# Antibody substitutions against an ABM domain-containing protein

The target is an ABM domain-containing protein: MKIHLTVILKSKLDNIELFSSKLKDLVAQSTKELACLQYDLHQDKEDSSIFIFHETWKDKAGLDNHNQQTYIKEFFAAAKTLLEVEPIVYSTSRVE

The starting antibody Fv, numbered sequentially along its heavy (H:) and light (L:) chains, is: VH: QVQLVQSGAEVKKPGASVKVSCKASGYVFTNFYMNWVRQAPRQGLEWMGMIDAADGETRYAQKFKDRVTMTRDTSTSTVYMELSSLRSEDTAVYYCARQPAYPWWPSIFYWGQGTLVTVSS VL: DIVMTQTPLSLSVTPGQPASISCRSSESLLNFYGGSDLYWYLHKPGQPPQLLIYLASNRESGVPDRFSGSGSGTDFTLKISRVEAEDVGVYYCMQSLQNLVTFGGGTKVEIK

Structure prediction before any mutation:
């Protein structure tokens, strides 16, 4: 069963450029995973500290494997210090 | 602003049960586990177990497994902990503490205010 | 279950002097991404526990810089460079590896 995630991240104001750079690296690596069907990164037009992922994973096993990748570990080792608030995650179903 | 508001203090007799509530607000309830931790007088912090707010799945510490039940109500964003067959050594302050339910975020607890449960004859 | 052993059980410290608290786990606390799943809390009577350090060495926002954590794997240390009156309380290490939480036995810090 496919897994659909929308993830909302808010960077500390001083860290916007650094965080954006780390997120772009995350996209580049995540889209190479066979189980990754969608990994789109968007930035809010009015508040540039807000970044939003739209993700689709082939199945739970694929998402679990993604969460165990070295580059994911490296990202999360720094993530708490770069973010203003904890991530917000929605696990969703397509309505249409 | 994250808030965890627990139900008030209770006095119980040995052999009774107690049910403590923890009402959550200010965050996406289903993104988190809720832990229960207690502290008896002059004792350390003791983890009792946790519940996944999303699906209601529980894990209990072995010491409490036969006496504790944790439930949640997603419509009210509330978690409950029920401890049965109370003994005097169950006198403690009981805390709920939320924890992120995703493996890529640090397991940082956000604590409720605590609920004193006194068990005496 | 992972056993967390804290030493010493208590410290009586002259104000302004350093304090050091040790925590040792019975198993490695390295999580699947290479961080150490070790947390330090300060617990004062009448208040919920307060987070000081997360993932062994990261100071939580609002925590004074006189607190520092170090260590990896099984051996961890919390240091207070200059103990103040407000630092009195019981310090706990905690691990949550695989979502099975255990606390150390606690270290009571008092002012002499």
């Amino acid at each position: 069963m496919k897994i659909h995630l929308t993830v909302i991240l808010k960077s500390k104001l001083d860290n916007i450029e650094l965080f954006s750079s780390k997120l772009k690296d995350l996209v580049a690596q995540s889209t190479k995973e066979l189980a990754c069907l969608q990994y789109d990164l968007h930035q809010d037009k009015e508040d540039s500290s807000i970044f939003i992922f739209h993700e689709t994973w082939k199945d739970k096993a694929g998402l679990d494997n993604h969460n165990q990748q070295t580059y994911i570990k490296e990202f999360f080792a720094a993530a708490k210090t770069l973010l203003e608030v904890e991530p917000i995650v929605y696990s969703t179903s397509r309505v249409e | 602003q994250v808030q965890l508001v627990q139900s008030g203090a209770e006095v119980k007799k040995p052999g009774a049960s107690v049910k403590v509530s923890c009402k959550a607000s200010g965050y996406v309830f289903t993104n988190f586990y809720m832990n229960w931790v207690r502290q008896a007088p002059r004792q350390g912090l003791e983890w009792m177990g946790m519940i996944d707010a999303a699906d209601g799945e529980t894990r209990y510490a072995q010491k409490f497994k036969d006496r504790v039940t944790m439930t949640r109500d997603t419509s009210t964003s509330t978690v409950y902990m029920e401890l049965s067959s109370l003994r005097s050594e169950d006198t403690a302050v009981y805390y709920c503490a939320r924890q992120p339910a995703y493996p890529w975020w640090p397991s940082i607890f956000y604590w409720g205010q605590g609920t004193l449960v006194t068990v005496s004859s | 279950d992972i056993v967390m052993t804290q030493t010493p059980l208590s410290l009586s410290v002259t104000p302004g002097q350093p304090a050091s608290i040790s925590c040792r786990s019975s198993e490695s606390l390295l999580n699947f991404y290479g961080g150490s799943d070790l947390y330090w809390y300060l617990h004062k009577p009448g208040q919920p526990p307060q987070l000081l350090i997360y993932l062994a060495s990261n100071r939580e926002s609002g925590v004074p810089d006189r607190f520092s954590g170090s260590g990896s794997g099984t051996d961890f240390t919390l240091k207070i460079s200059r103990v103040e009156a407000e630092d009195v309380g019981v310090y706990y290490c905690m691990q949550s590896l695989q979502n099975l939480v255990t606390f150390g036995g606690g270290t009571k810090v008092e002012i002499k």

All structures and effects on binding described here come from computer prediction, not from laboratory measurement.

## H:R98H

H:Arg98, in CDR-H3, forms a salt bridge with Glu86 in a loop of the target. Is the H:R98H mutant a weaker or stronger partner for the target?

Much weaker, the prediction says, so the starting design remains the template, the best design so far. The mutant cannot be placed reliably on the target. Histidine is shorter than arginine and mostly uncharged, so it probably cannot maintain the salt bridge.

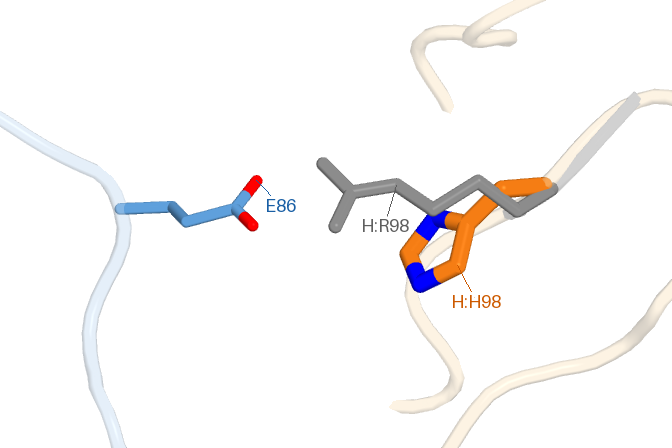
H:R98H is laid onto the template's pose near Glu86, with the old side chain gray, the new one orange and the target residue blue. These views use one predicted model apiece and draw its polar contacts as dashes; the text goes by what most predictions agree on, which may be fewer bonds.

## H:W104F

H:Trp104, in CDR-H3, rests against target Phe76, Pro87 and Val89. Would H:W104F be a gain or a loss for binding?

A large predicted loss. The model finds no dependable arrangement for the complex. Phenylalanine is still aromatic, but its smaller ring may be unable to span this hydrophobic patch, where a helix, a loop and a strand meet.

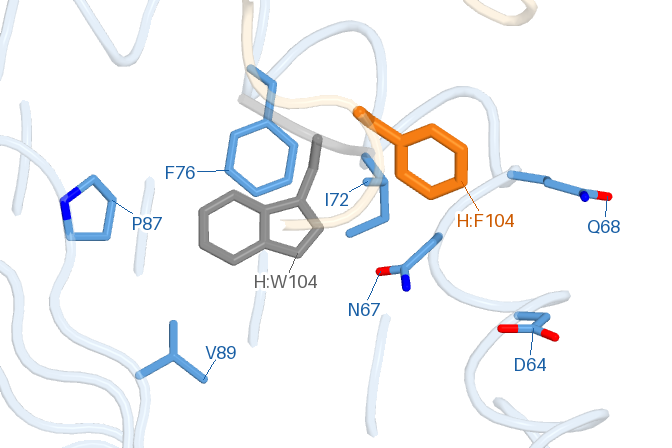
H:W104F is overlaid on the template's pose among target residues including Phe76, Pro87 and Val89.

## H:W105I

H:Trp105, also in CDR-H3, touches target Phe76, Lys80, Leu83, Glu86 and Pro87. Is the H:W105I mutant predicted to bind more strongly?

No, it is expected to bind far more weakly. Its contacts are uncertain, but hydrophobicity alone seems insufficient here. A compact, branched side chain offers much less surface than tryptophan's flat indole ring.

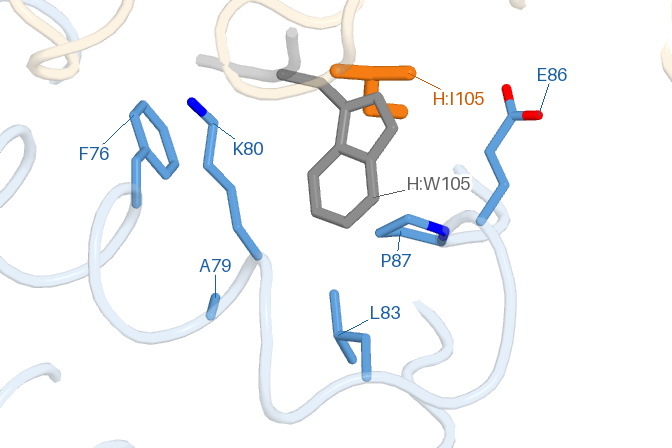
H:W105I appears with target Phe76, Ala79, Lys80, Leu83, Glu86 and Pro87.

## H:R98K

This substitution puts lysine in place of the CDR-H3 arginine that pairs with target Glu86. Does H:R98K make a weaker or stronger partner?

Far weaker, by prediction, and no trustworthy pose emerges. Lysine keeps the positive charge, so the failure of both lysine and histidine suggests that the site needs arginine's reach and its flat, hydrogen-bonding guanidinium group.

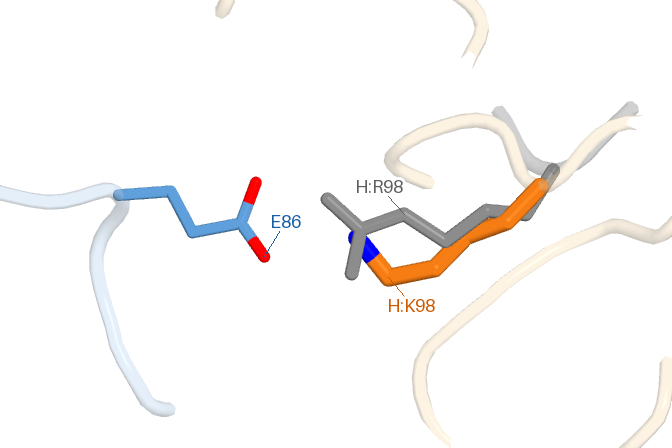
H:R98K is laid onto the template's pose beside target Glu86.

## H:W105D

The ring of H:Trp105 lies against target Phe76 and Lys80 and the loop residues Leu83, Glu86 and Pro87. Would H:W105D be a gain or a loss?

A heavy loss in computed binding, with the mutant's placement unresolved. Although aspartate could in principle pair with Lys80, it probably sacrifices the ring's packing and brings a negative charge close to Glu86.

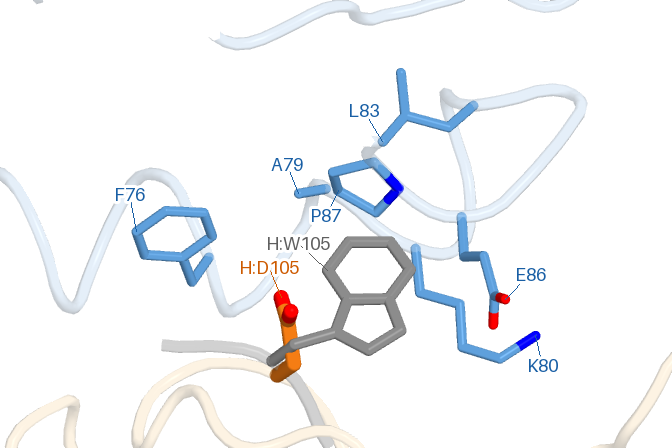
H:W105D is set on the template's pose near target Phe76, Lys80, Leu83 and Glu86.

## H:F32R

H:Phe32, in CDR-H1, leans on target Glu86. Is the H:F32R mutant predicted to bind more strongly?

No, its predicted binding is much weaker. There is no reliable structure to show whether the arginine reaches Glu86. That glutamate already pairs with H:Arg98, so another positive charge may crowd the site while giving up useful aromatic packing.

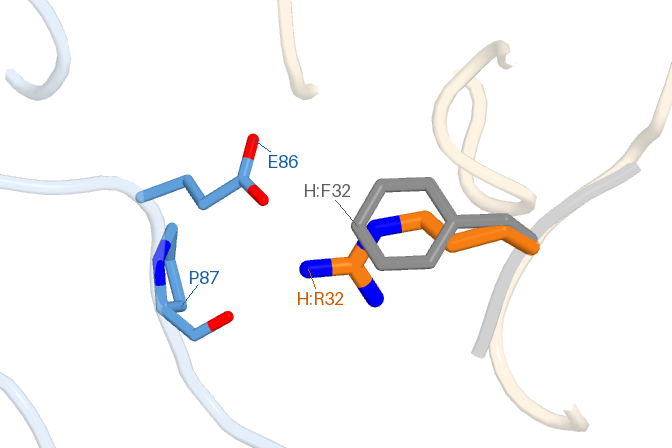
H:F32R is overlaid on the template's pose with target Glu86 and Pro87.

## L:Y54D

L:Tyr54, a framework residue, lies against Lys80 on a target helix. Is the L:Y54D mutant a weaker or stronger partner?

Weaker, according to the model, which leaves the new contacts in doubt. An acid near a lysine helps only if the geometry suits, and the short aspartate probably cannot replace the surface that tyrosine presents.

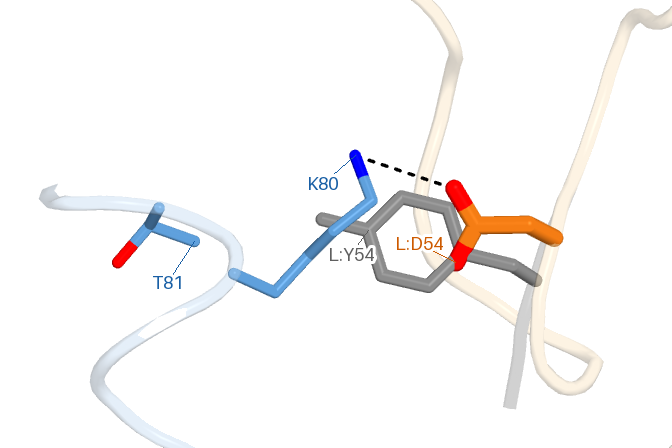
L:Y54D is shown beside target Lys80 and Thr81.

## H:N31I

H:Asn31, in CDR-H1, touches Val89 on a target strand and hydrogen-bonds to its backbone. Would H:N31I be a gain or a loss for binding?

A large loss is predicted, and the complex has no well-defined pose. Isoleucine's side chain cannot form hydrogen bonds, so it may leave a polar backbone group of the strand without a partner.

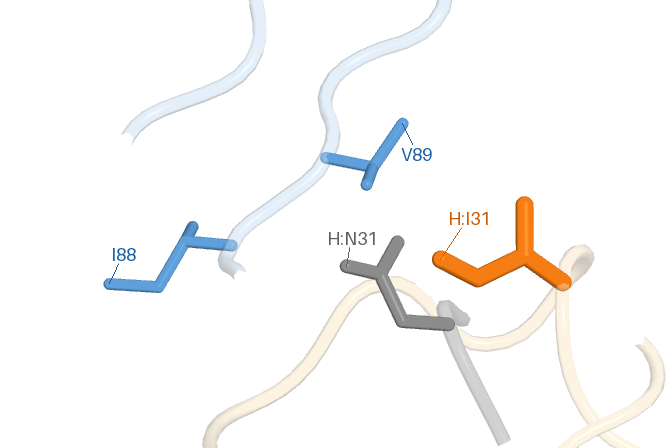
H:N31I appears next to target Ile88 and Val89.

## H:W104I

H:Trp104 covers the target patch formed by Phe76, Pro87 and Val89. Is the H:W104I mutant expected to bind more strongly?

No, it is modelled as binding far more weakly, with no dependable contacts to inspect. Since phenylalanine also fares badly, the likely requirement is tryptophan's size and shape, beyond its hydrophobic character.

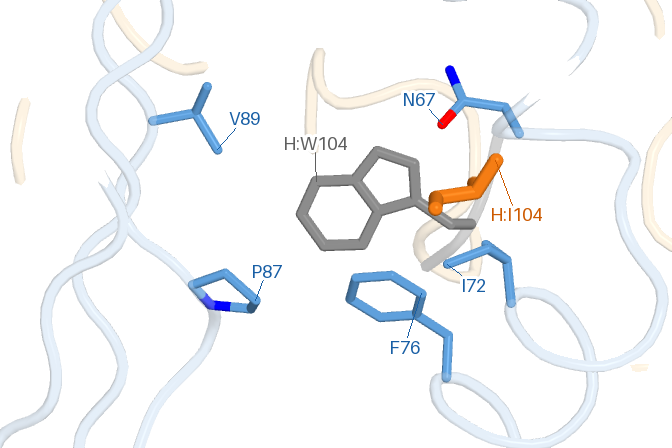
H:W104I is shown among target Asn67, Ile72, Phe76, Pro87 and Val89.

## H:W105H

H:Trp105 reaches from target Phe76 and Lys80 across to Leu83, Glu86 and Pro87. Does H:W105H give a weaker or stronger partner?

A much weaker one, by prediction. The model cannot settle how this mutant sits. Histidine retains a flat, nitrogen-containing ring, but it is probably too small and polar to bridge the helix and the loop.

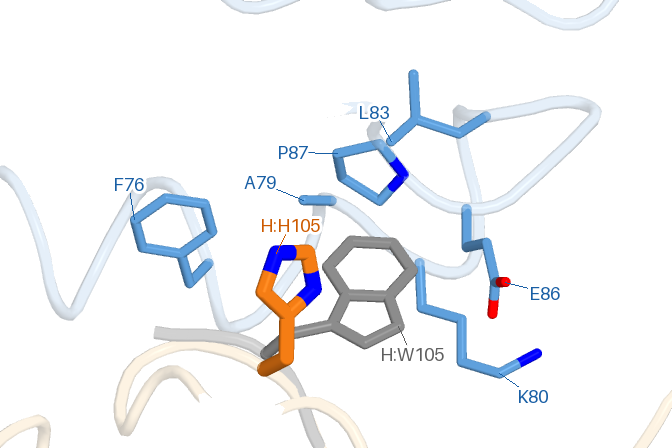
H:W105H is laid onto the template's pose near target Phe76, Lys80, Leu83 and Pro87.

## H:P100Y

H:Pro100 sits in CDR-H3 and makes no consistent contact with the target. Would H:P100Y be a gain or a loss for binding?

A large predicted gain, and this mutant becomes the template. H:Tyr100 fits against target Glu86 and Pro87 and hydrogen-bonds to the Pro87 backbone. Nearby, H:Tyr102 moves from target Val89 to Asn67 and Phe76, while H:Trp104 leaves Pro87 and gains a hydrogen bond to the Asn67 backbone. Tyrosine probably fills space that proline leaves empty, and removing proline may also let the loop adjust.

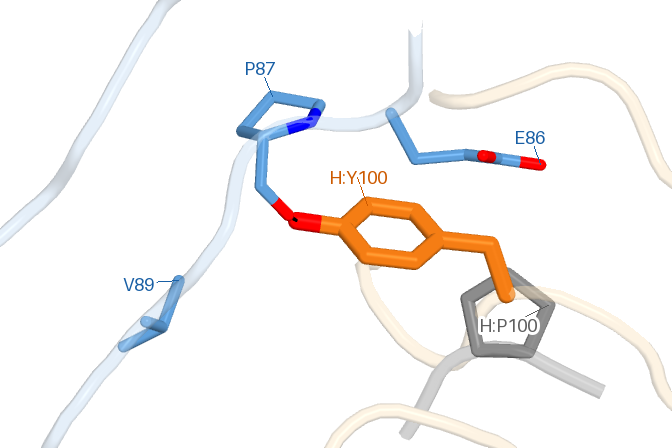
H:P100Y appears with target Glu86, Pro87 and Val89.

## H:Y100H

In the new template, H:Tyr100 touches target Glu86 and Pro87 and hydrogen-bonds to the latter's backbone. Is the H:Y100H mutant predicted to bind more strongly?

No, its computed binding is weaker. Histidine keeps the hydrogen bond and the Glu86 contact but loses the packing against Pro87. H:Tyr102 and H:Trp104 return to target Val89 and Pro87 respectively, giving up their newer contacts, and L:Phe32 picks up target Gln68. The larger tyrosine ring seems to contribute something beyond the hydrogen bond.

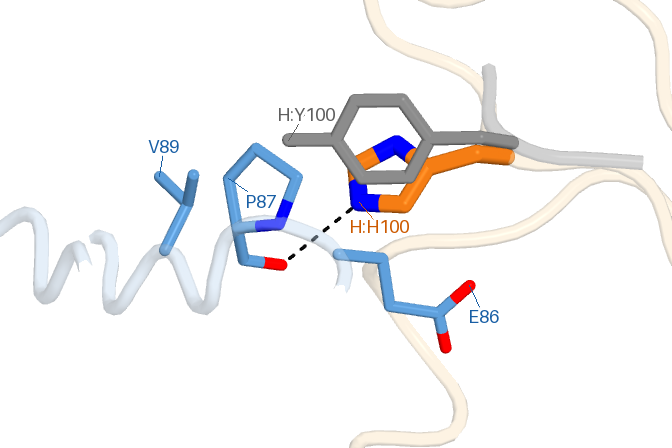
H:Y100H is shown beside target Glu86, Pro87 and Val89.

## H:Y100T

Here threonine replaces H:Tyr100, which lies along target Glu86 and Pro87 and bonds to the backbone there. Is the H:Y100T mutant a weaker or stronger partner?

Far weaker, the model predicts, so tyrosine stays. Threonine only grazes Glu86, and the antibody shifts on the target. H:Tyr102 takes over the Pro87 hydrogen bond and trades Asn67 and Phe76 for Val89, H:Trp104 meets Pro87, and H:Asn31 loses its packing against Val89. Threonine is probably too short to brace this part of the interface.

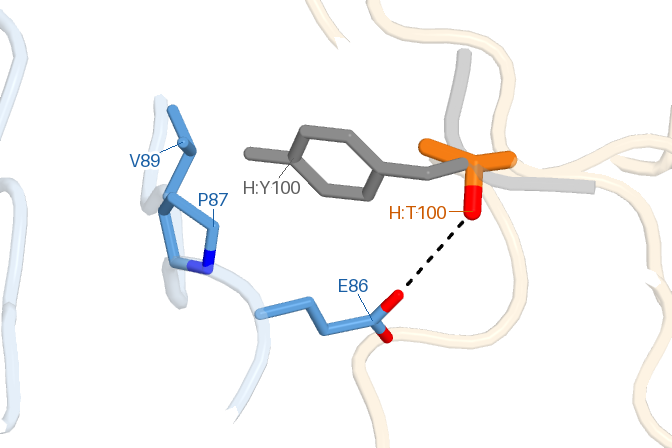
H:Y100T is drawn with target Glu86, Pro87 and Val89.

## H:W105E

In this template, H:Trp105 contacts target Ala79, Lys80, Leu83, Glu86 and Pro87. Would H:W105E be a gain or a loss?

A large loss in predicted binding, with no credible placement of the antibody. Repulsion from Glu86 may contribute. However, isoleucine and histidine fail here as the acids do, which points to the missing indole as the shared cause.

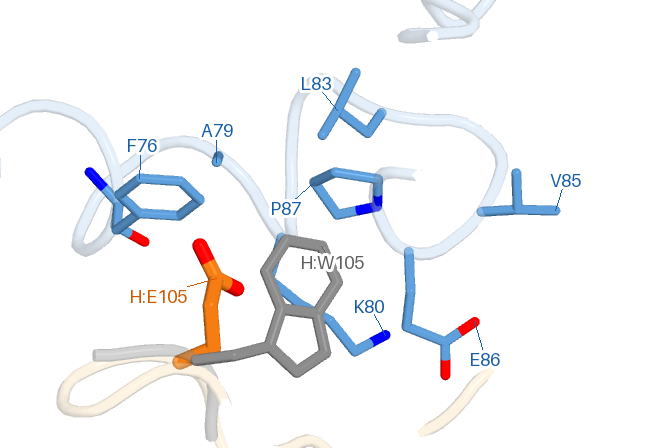
H:W105E is overlaid on the template's pose among target residues including Ala79, Lys80, Leu83 and Glu86.

## L:Y54K

The framework ring of L:Tyr54 still rests against target Lys80. Is the L:Y54K mutant predicted to bind more strongly?

No, it is expected to bind much more weakly, and its contacts cannot be assigned with confidence. Either charge is unfavorable at this position, so losing the ring probably matters. Lysine may also repel Lys80.

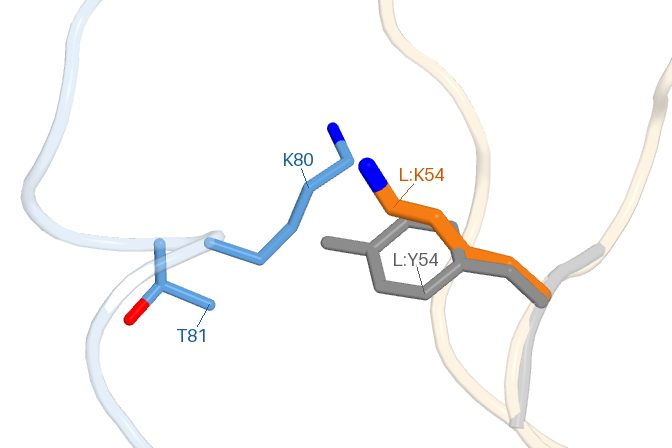
L:Y54K is laid onto the template's pose beside target Lys80 and Thr81.

## H:N31D

H:Asn31 holds target Val89 through packing and a hydrogen bond to its backbone. Does H:N31D make a weaker or stronger partner?

Much weaker, by prediction, with the pose left uncertain. Aspartate has nearly the same shape as asparagine, but its charged side chain cannot donate a hydrogen bond. Together with the isoleucine result, this suggests that the strand needs the amide as a donor.

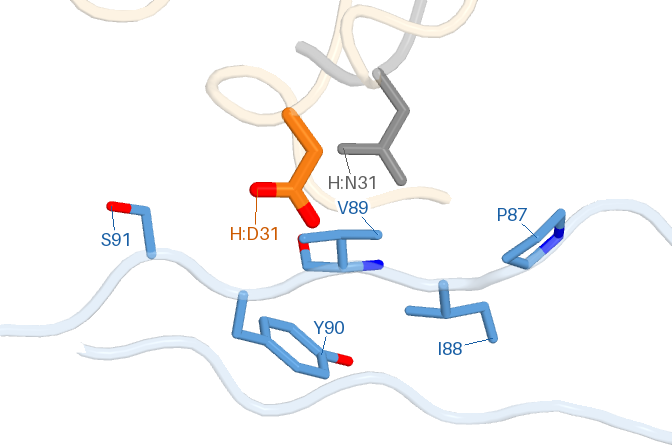
H:N31D appears alongside target Pro87, Ile88, Val89, Tyr90 and Ser91.

## L:F32D

L:Phe32, in CDR-L1, touches target Thr70 and Lys73. Would L:F32D be a gain or a loss for binding?

A predicted gain, and the substitution joins H:P100Y in the template. L:Asp32 forms a salt bridge with Lys73, and a complementary charge probably suits this helical lysine better than a nonpolar ring does. CDR-H3 also adjusts: H:Tyr102 exchanges target Asn67 and Phe76 for Val89, while H:Trp104 loses its Asn67 hydrogen bond and meets Ala79 and Pro87.

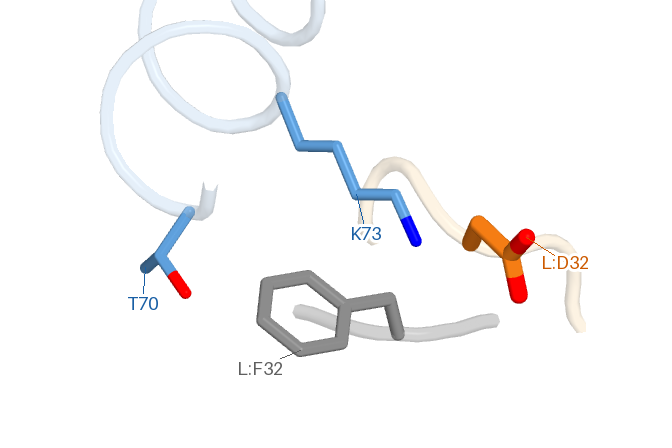
L:F32D is shown with target Thr70 and Lys73.

## L:G35D

L:Gly35, in CDR-L1, has no lasting contact with the target. Is the L:G35D mutant predicted to bind more strongly?

Yes, its modelled binding is stronger, and it becomes the template. L:Asp35 lies against target Lys80 and forms a salt bridge with it. H:Trp104 gains contact with Lys80 and Leu83, and L:Leu55 also reaches Lys80, while H:Ile108 and L:Tyr54 lose touch with that lysine and H:Trp105 leaves Ala79. The added charge pair is the likely benefit, though the repacking may contribute.

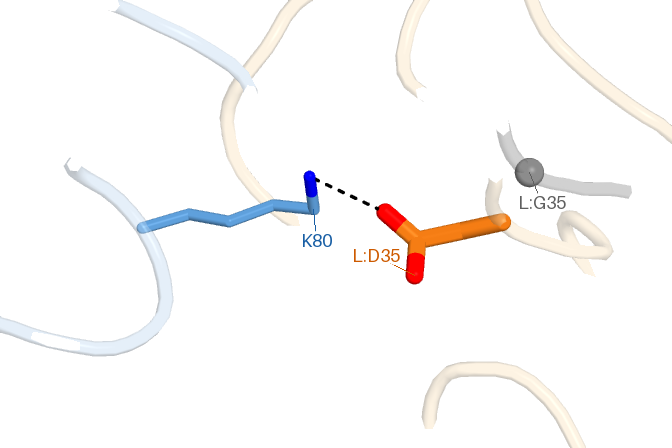
L:G35D appears beside target Lys80.

## The resulting design

The highest-ranked design carries H:P100Y, L:F32D and L:G35D. It is predicted to bind far better than the starting antibody, and its interface is modelled with confidence.

Its sequence is: VH: QVQLVQSGAEVKKPGASVKVSCKASGYVFTNFYMNWVRQAPRQGLEWMGMIDAADGETRYAQKFKDRVTMTRDTSTSTVYMELSSLRSEDTAVYYCARQYAYPWWPSIFYWGQGTLVTVSS VL: DIVMTQTPLSLSVTPGQPASISCRSSESLLNDYGDSDLYWYLHKPGQPPQLLIYLASNRESGVPDRFSGSGSGTDFTLKISRVEAEDVGVYYCMQSLQNLVTFGGGTKVEIK

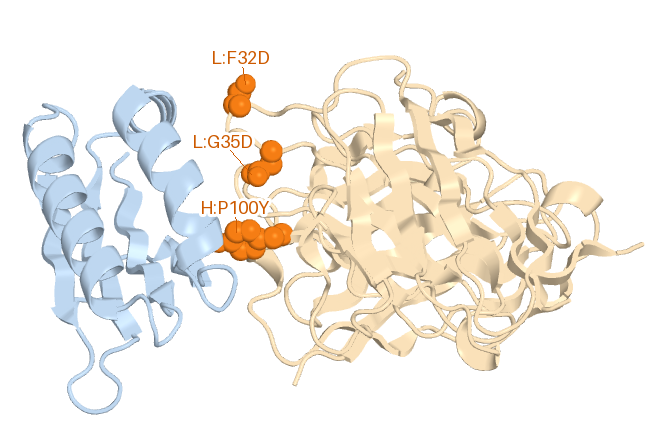
The whole final complex is shown with the target pale blue, the antibody pale orange and the side chains that differ from the start as orange spheres.

## What this target wants from a binder

The predictions favor large aromatic side chains in CDR-H3. H:Trp104 and H:Trp105 together cover target Phe76, Lys80 and the loop from Leu83 to Pro87, and neither tolerates any smaller replacement tried. H:Tyr100 adds packing and a backbone hydrogen bond at Pro87, where histidine does less well and threonine or proline much worse.

Around this core, the predictions favor precise polar partners: H:Arg98 for target Glu86, with H:Phe32 packed alongside, and H:Asn31 for the backbone of target Val89. They also favor acids in CDR-L1, with L:Asp32 facing target Lys73 and L:Asp35 facing Lys80.

The changes to avoid, by the same predictions, are shrinking the aromatic core, placing arginine at H:Phe32 and replacing H:Arg98 or H:Asn31, even with close relatives. Either charge at L:Tyr54 is also disfavored in the templates where it is tried, although that tyrosine no longer touches Lys80 in the final design. Aspartate hurts there yet helps in place of L:Gly35, so a complementary charge appears to pay only where it is well placed and displaces nothing useful.